# Side-chain changes in a minibinder against RNA 2',3'-cyclic phosphodiesterase

Target, an RNA 2',3'-cyclic phosphodiesterase from Alphaproteobacteria: MSHRLFAALPVPDAVAERLLPLRTDLFGARWRQREHFHITLHFYGSVEIEMAEEIAQALEQVSQPMMQLQVDGVGWFGRKEPHLIHARIASDPALDELAEDCRRIARRLGLKTEARAFRPHITLAYCHHTPLADVMTWSETYQTLKTSSFMADEFHLYESFTGSRRQSRYQVQASYRLG

Starting minibinder, 77 residues: RRLLAIEEAKIDLEDGFKEAYYLSQGYLTTKDLEKIFKDVLGDTPIQRELTKAAKELDDTVDLDEAIDMMQKVMDAQ

Predicted complex (target, then binder):
């Protein structure tokens, strides 16, 4: 049986409360629920239980400080059509290092990895036939979104289950302290 | 109702692809596709057809390619 795993920071309640009102009447948007909010560090993919245990154990070796993070603006991903819309996380070198540590663990364990730019974000919605102009208008409306800084003092290894009826489910498999 | 169920499944599959693709920050594998097919569709003839079609793709696939393949297979049902 395979397990679909990723490492991520949880989103605090106070931050989530600032993001939920961004859910407006945007055509084709399938808005994420509060329990889906996270900041992905690295996606390990679908792995067998033995590799899942190795990943969980290896992540115990990550040593990074607690860090102050902040939501700063919104955006979207997609080329011709928007695929998703998101809240941006302000640049932070400690966050970049944490994501790189999580990626190095995958490489050390022989998992396939890509050297892609780390773009920390919180996914707010997946887009289905949402006009680009509508996404651009939404983005301009919320471009100045900025939360208070929040302390990240832990990250989790999550298992992802793609849900029936439009809902993914995330289950914490392990937790790791920062600092 | 059955037509609506097929359309809902297509949307659920597409969301799963987008999730895996953007969780990896631009990296989608055929293993991810097969897991998503089983999660959304269960052990069904459609799921087995999708898995067969996915095995003809490269081990690493583009998001639009995965969506197009899925839509072709589902639309043939």

The site lies mostly on the target's strands. It mixes aromatic residues (Phe6, Phe43, Phe77, Tyr126, Tyr170) with basic ones (Arg4, Arg30, Lys112, Arg116) and histidines (His83, His128). The binder meets it with helices 1, 2 and 4 and nearby loops. All structures and binding effects below are computed, and none has been measured.

Each mutant is built on the best design so far and compared with it. Changes are always in the binder.

## 1. Tyr22Leu

Tyr22, on helix 1, rests against target Phe77, His83 and Leu84 and hydrogen-bonds to His83. With leucine, predicted binding is weaker. Leu22 still reaches Phe77 and Leu84 but loses His83, suggesting that the ring and its hydroxyl supply something a smaller hydrocarbon cannot.

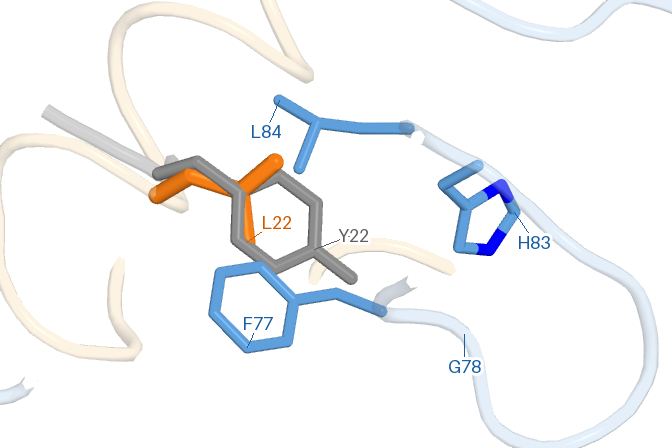
Tyr22Leu, with the old side chain in gray, the new one in orange, and target Phe77, His83 and Leu84 in blue. These views use one predicted model apiece and draw its polar contacts as dashes; a bond that most other predictions lack is treated as absent in the text.

## 2. Glu19Trp

Glu19, on helix 1, forms salt bridges with target Arg4 and Arg32 and hydrogen bonds with Ser160, Ser168 and Tyr170. Tryptophan is predicted to impair binding. It lies against target Phe6, Phe43 and Tyr126, among others, but of the polar bonds keeps only that to Tyr170. Added packing apparently cannot replace the charged network.

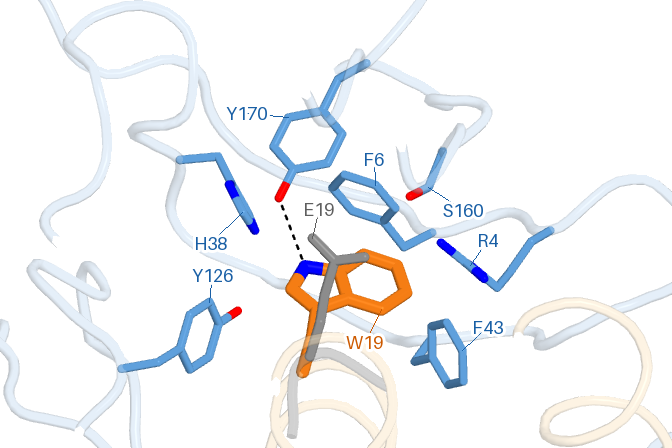
Glu19Trp among target Arg4, Phe6, Phe43, Tyr126, Ser160 and Tyr170.

## 3. Lys31Ala

Lys31, on helix 2, only grazes target Ser46. Predicted binding is about the same with alanine, so the change is not kept. Ala31 is just as marginal a contact, and the position probably contributes little.

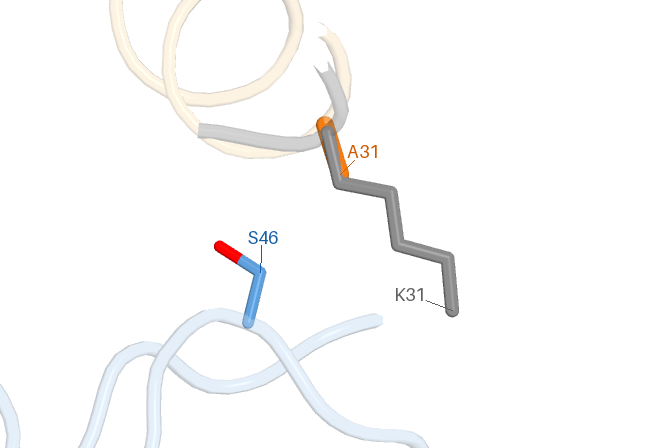
Lys31Ala beside target Ser46.

## 4. Asp12Glu

Asp12, on helix 1, pairs with target Arg30 and hydrogen-bonds to the Arg165 backbone. The longer acid leaves predicted binding essentially unchanged, and Asp12 stays. Glu12 loses both interactions and merely brushes target Arg166. Binder Asp15 also pairs with Arg30, which may cushion the loss.

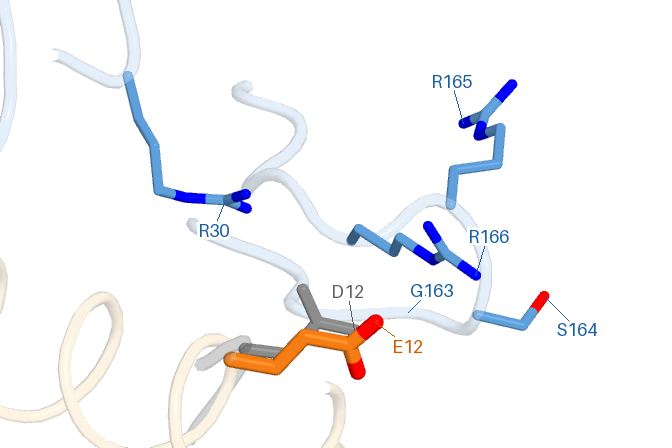
Asp12Glu with target Arg30, Arg165 and Arg166.

## 5. Asp15Leu + Leu63Ile

Asp15, on helix 1, has a salt bridge to target Arg30, a hydrogen bond to His128 and contact with Tyr126. Leu63, on helix 4, leans on target His83. The pair makes no real difference to predicted binding and is set aside.

Ile63 keeps His83, while Leu15 retains only packing against Arg30. Binder Asp12 also loses its salt bridge to Arg30. The contacts do not explain why these losses are tolerated.

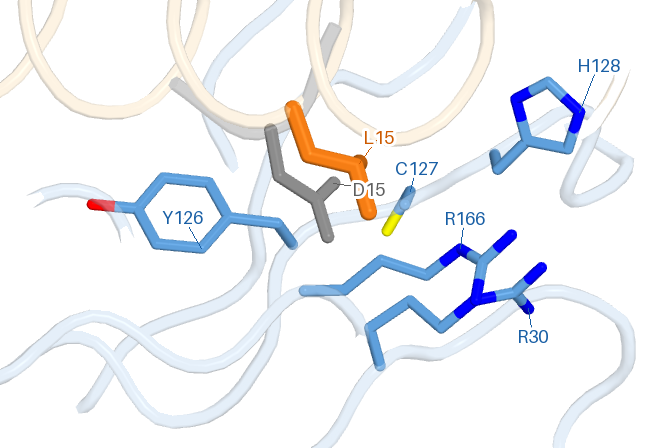
Asp15Leu with target Arg30, Tyr126 and His128.

## 6. Asp12Asn + Glu19Leu

This mutant removes the acids that pair with target Arg30 (Asp12) and with target Arg4 and Arg32 (Glu19). Predicted binding is weaker. Asn12 hydrogen-bonds to Arg30 and the target Ser164 backbone, whereas Leu19 only sits against target Tyr170. The earlier single changes make position 19 the likelier cause, though this pair cannot settle it.

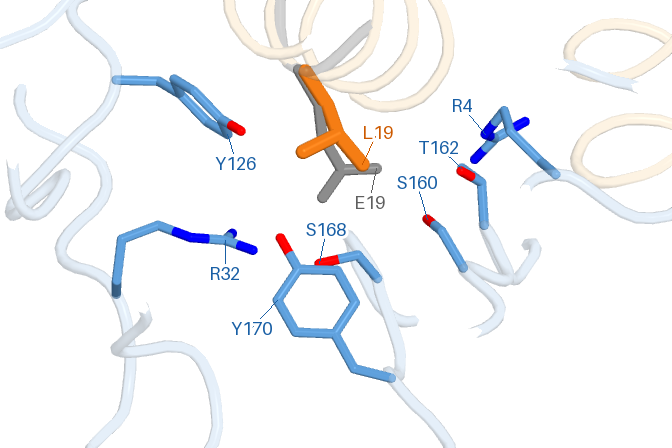
Glu19Leu with target Arg4, Arg32, Ser160, Ser168 and Tyr170.

## 7. Lys18Gly

Lys18, on helix 1, runs along target His83 and Tyr126 and hydrogen-bonds to the Cys127 backbone. Removing its side chain is predicted to impair binding. Gly18 hardly reaches Tyr126. The lost contacts are a likely cause, and glycine may also loosen the helix.

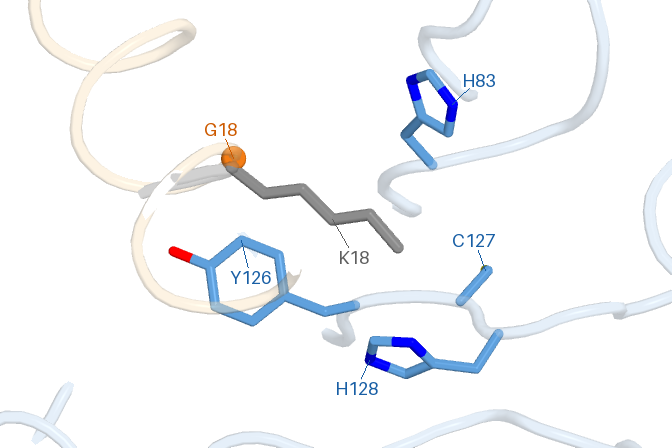
Lys18Gly with target His83, Tyr126 and Cys127.

## 8. Lys35Ser

Lys35, on helix 2, makes only glancing contact with target Ser2, Arg4 and Ser46. Serine is predicted to improve binding and is carried forward. Ser35 hydrogen-bonds to Arg4, although binder Glu19 loses its salt bridge to that residue. The gain plausibly comes from replacing a positive charge beside an arginine with a small hydrogen-bond acceptor.

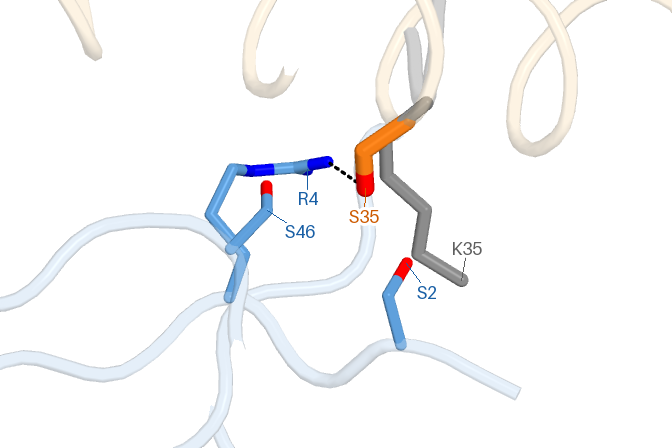
Lys35Ser with target Ser2, Arg4 and Ser46.

## 9. Glu14Ala

Glu14, on helix 1, lies against target His128. Predicted binding holds steady with alanine, and Glu14 remains. Ala14 almost loses touch with His128, so this contact seems dispensable.

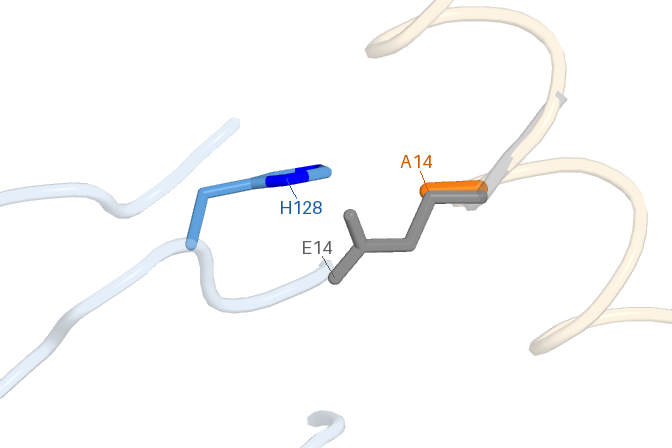
Glu14Ala beside target His128.

## 10. Ala20Phe

Ala20, on helix 1, is tucked against target Phe43. Phenylalanine makes predicted binding weaker. The ring contacts both Phe43 and target Arg4, but binder Glu19 and Asp32 lose their hydrogen bonds to target Ser160 and Ser46, respectively. Despite some new contacts elsewhere, the bulk probably disturbs the surrounding fit.

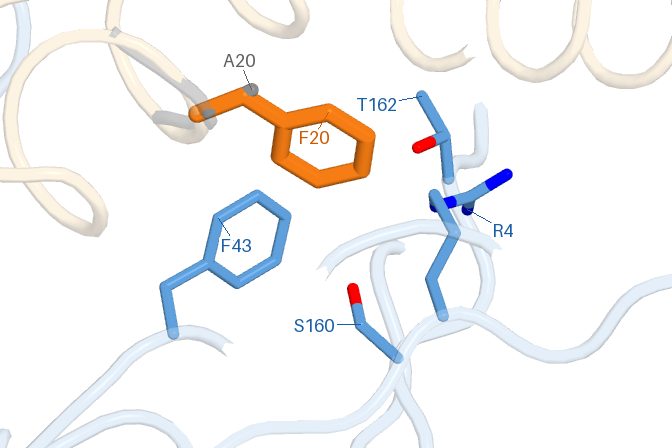
Ala20Phe with target Arg4, Phe43 and Ser160.

## 11. Ser24Pro + Leu63Gln

Ser24, at the end of helix 1, now only skims target Phe43 and Arg116, and Leu63 rests on target His83. Predicted binding is much weaker for this mutant. Pro24 contacts target His42, Gln63 adds a hydrogen bond to His83, and binder Lys18 and Glu19 lose their links to target Cys127 and Tyr126, respectively. Proline lacks a backbone NH and may distort the helix, but neither change is tested alone.

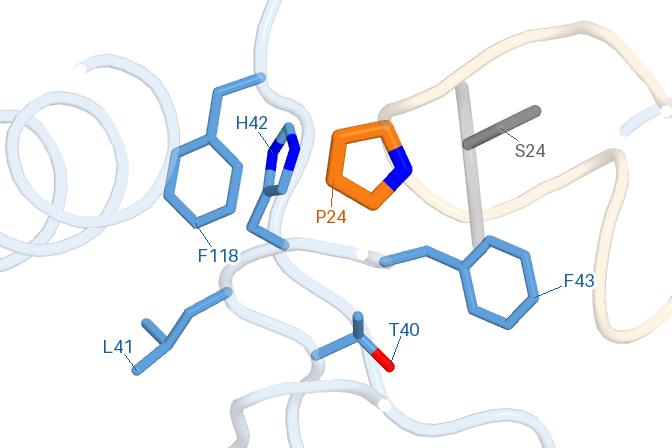
Ser24Pro with target His42, Phe43 and Phe118.

## 12. Ile11Leu + Gln25Gly

Ile11, on helix 1, touches target Arg30 and His128, while Gln25, in the following loop, lies against target Arg116. Together the changes are predicted to improve binding, and both are kept.

Leu11 has the same partners as before, and Gly25 hydrogen-bonds to Arg116 through its backbone. Binder Tyr22 gains a hydrogen bond to the target Gly78 backbone, and binder Glu8 a salt bridge to Arg30. Glycine may let the loop settle more comfortably, though the credit cannot be divided between the changes.

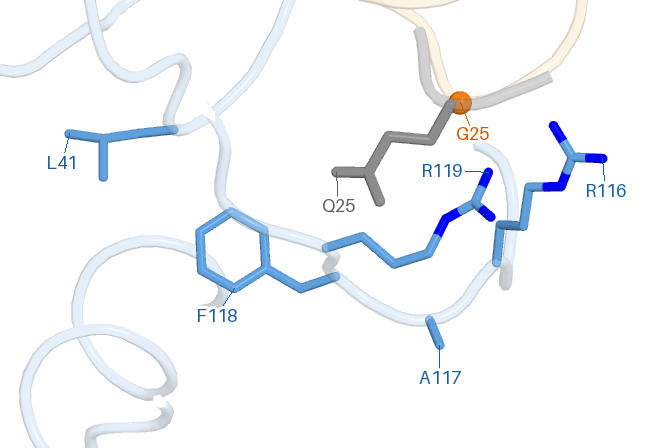
Gln25Gly with target Arg116, Phe118 and Arg119.

## 13. Val61Thr

Val61, in the loop before helix 4, has no consistent contact with the target. Predicted binding is stronger with threonine, which joins the best design so far. Thr61 only brushes target Arg116. Binder Asp64 gains a hydrogen bond to target His83, while the Glu8 salt bridge and some contacts with target Lys112 disappear. The effect may be indirect, as the contacts offer no clear explanation.

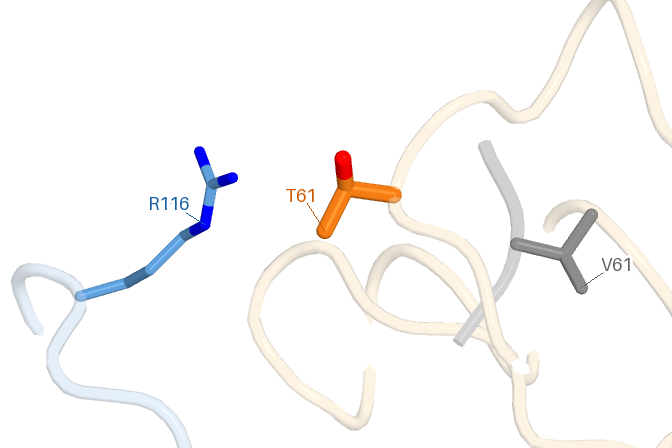
Val61Thr near target Arg116, with the old binder laid onto the new pose.

## 14. Lys31Ser + Asp39His

On helix 2, Lys31 grazes target Ser46, while Asp39 pairs with target Arg4 and hydrogen-bonds to the Thr162 backbone. This combination is predicted to impair binding severely.

Ser31 stays peripheral. His39 touches Thr162 but makes neither polar interaction, and binder Ser35 loses its bond to Arg4. Binder Glu19 and Asp32 pair with Arg4 instead, evidently without compensating. Since position 31 tolerates alanine, losing Asp39 is the likelier cause.

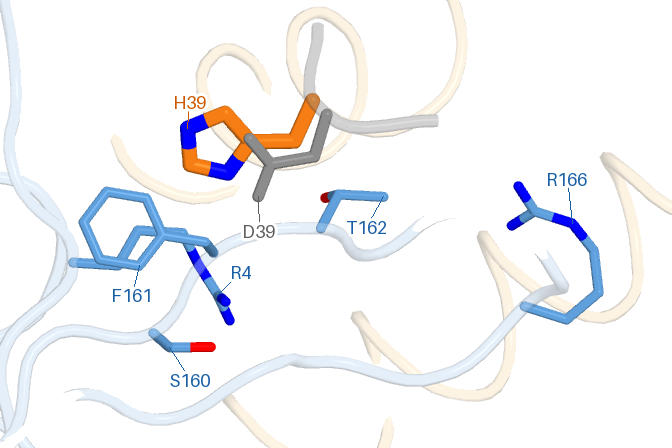
Asp39His with target Arg4, Phe161 and Thr162.

## 15. Leu23Met

Leu23, on helix 1, sits against target Phe6, Thr40 and Phe43. Methionine gives stronger predicted binding and is carried forward. It keeps those partners and adds target His38, while binder Tyr27 regains a hydrogen bond to the target Lys112 backbone. A longer, unbranched chain probably fits this patch better.

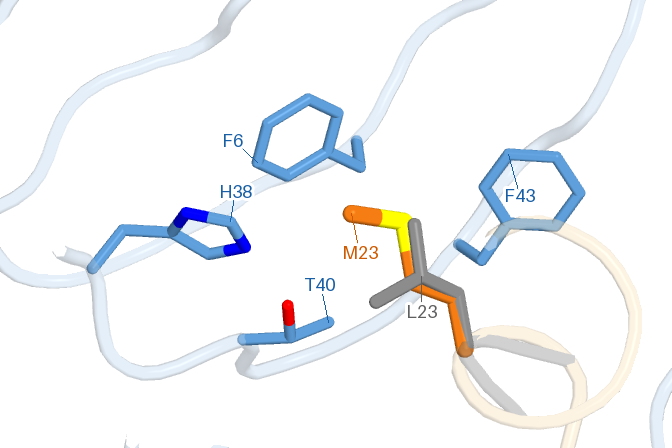
Leu23Met among target Phe6, His38, Thr40 and Phe43.

## 16. Met23Gln

Met23 spans target Phe6, His38, Thr40 and Phe43. With glutamine, predicted binding is about equal, so methionine stays. Gln23 gives up His38 but keeps the rest and hydrogen-bonds to Thr40. Both side chains are unbranched and similar in length, so shape may matter more here than hydrophobicity.

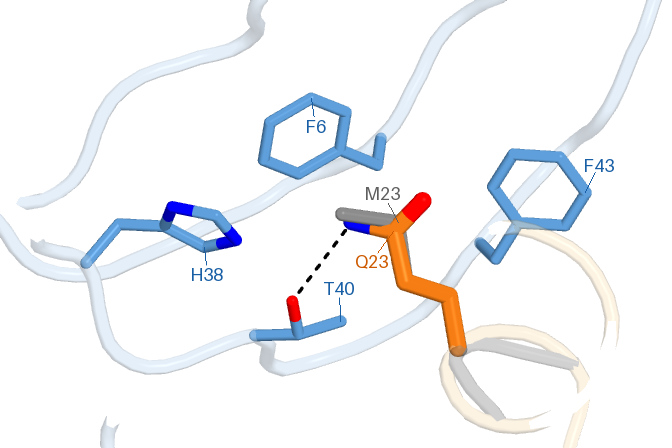
Met23Gln among target Phe6, His38, Thr40 and Phe43.

## 17. Ser35Tyr

Ser35 hydrogen-bonds to target Arg4. Tyrosine is predicted to impair binding. It covers target Ser2, Arg4 and Ser46 and bonds to the Ser160 backbone, and binder Glu19 recovers its salt bridges. However, the hydrogen bond to Arg4 is gone, as is binder Asp32's bond to the Ser46 backbone. With serine outperforming both lysine and tyrosine, the position seems to suit a small polar residue.

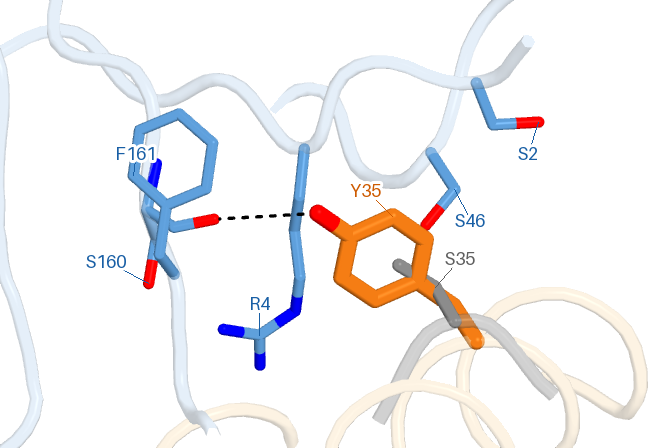
Ser35Tyr with target Ser2, Arg4, Ser46 and Ser160.

## The final design and what the target wants

The best design overall carries Ile11Leu + Leu23Met + Gln25Gly + Lys35Ser + Val61Thr, and its predicted binding is much stronger than that of the starting design.

Final sequence: RRLLAIEEAKLDLEDGFKEAYYMSGGYLTTKDLESIFKDVLGDTPIQRELTKAAKELDDTTDLDEAIDMMQKVMDAQ

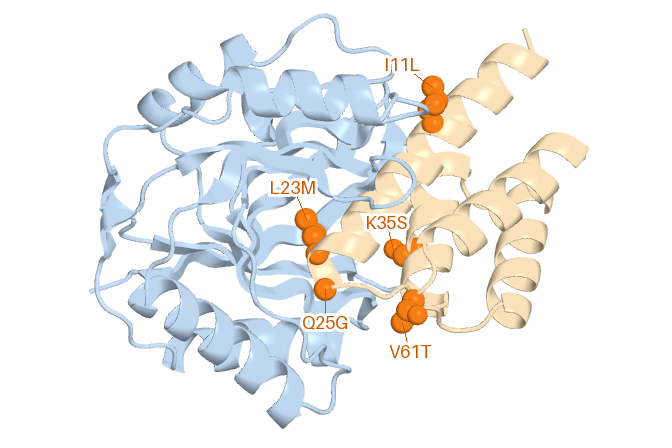
The final complex, with the target in pale blue, the binder in pale orange and the side chains that differ from the start as orange spheres.

On helix 1, the predictions favor Lys18 reaching along target Tyr126 to Cys127, Glu19 hydrogen-bonding to target Ser160 and Tyr170, and Tyr22 against target Phe77 and His83. They also favor a small residue at position 20 and a long, unbranched one at 23, both facing target Phe43. On helix 2, they favor meeting target Arg4 with a small hydrogen-bonding residue at 35 and probably an acid at 39. Thr61 and the Leu11 and Gly25 pair are favored too, for less certain reasons, while binder positions 12, 14, 15 and 31 tolerate at least some substitution.

The predictions argue against bulky rings at 20 and 35, hydrophobic replacements for Glu19, trimming Lys18 or Tyr22, and probably proline at 24. On this surface, extra packing that displaces existing polar bonds tends to weaken predicted binding.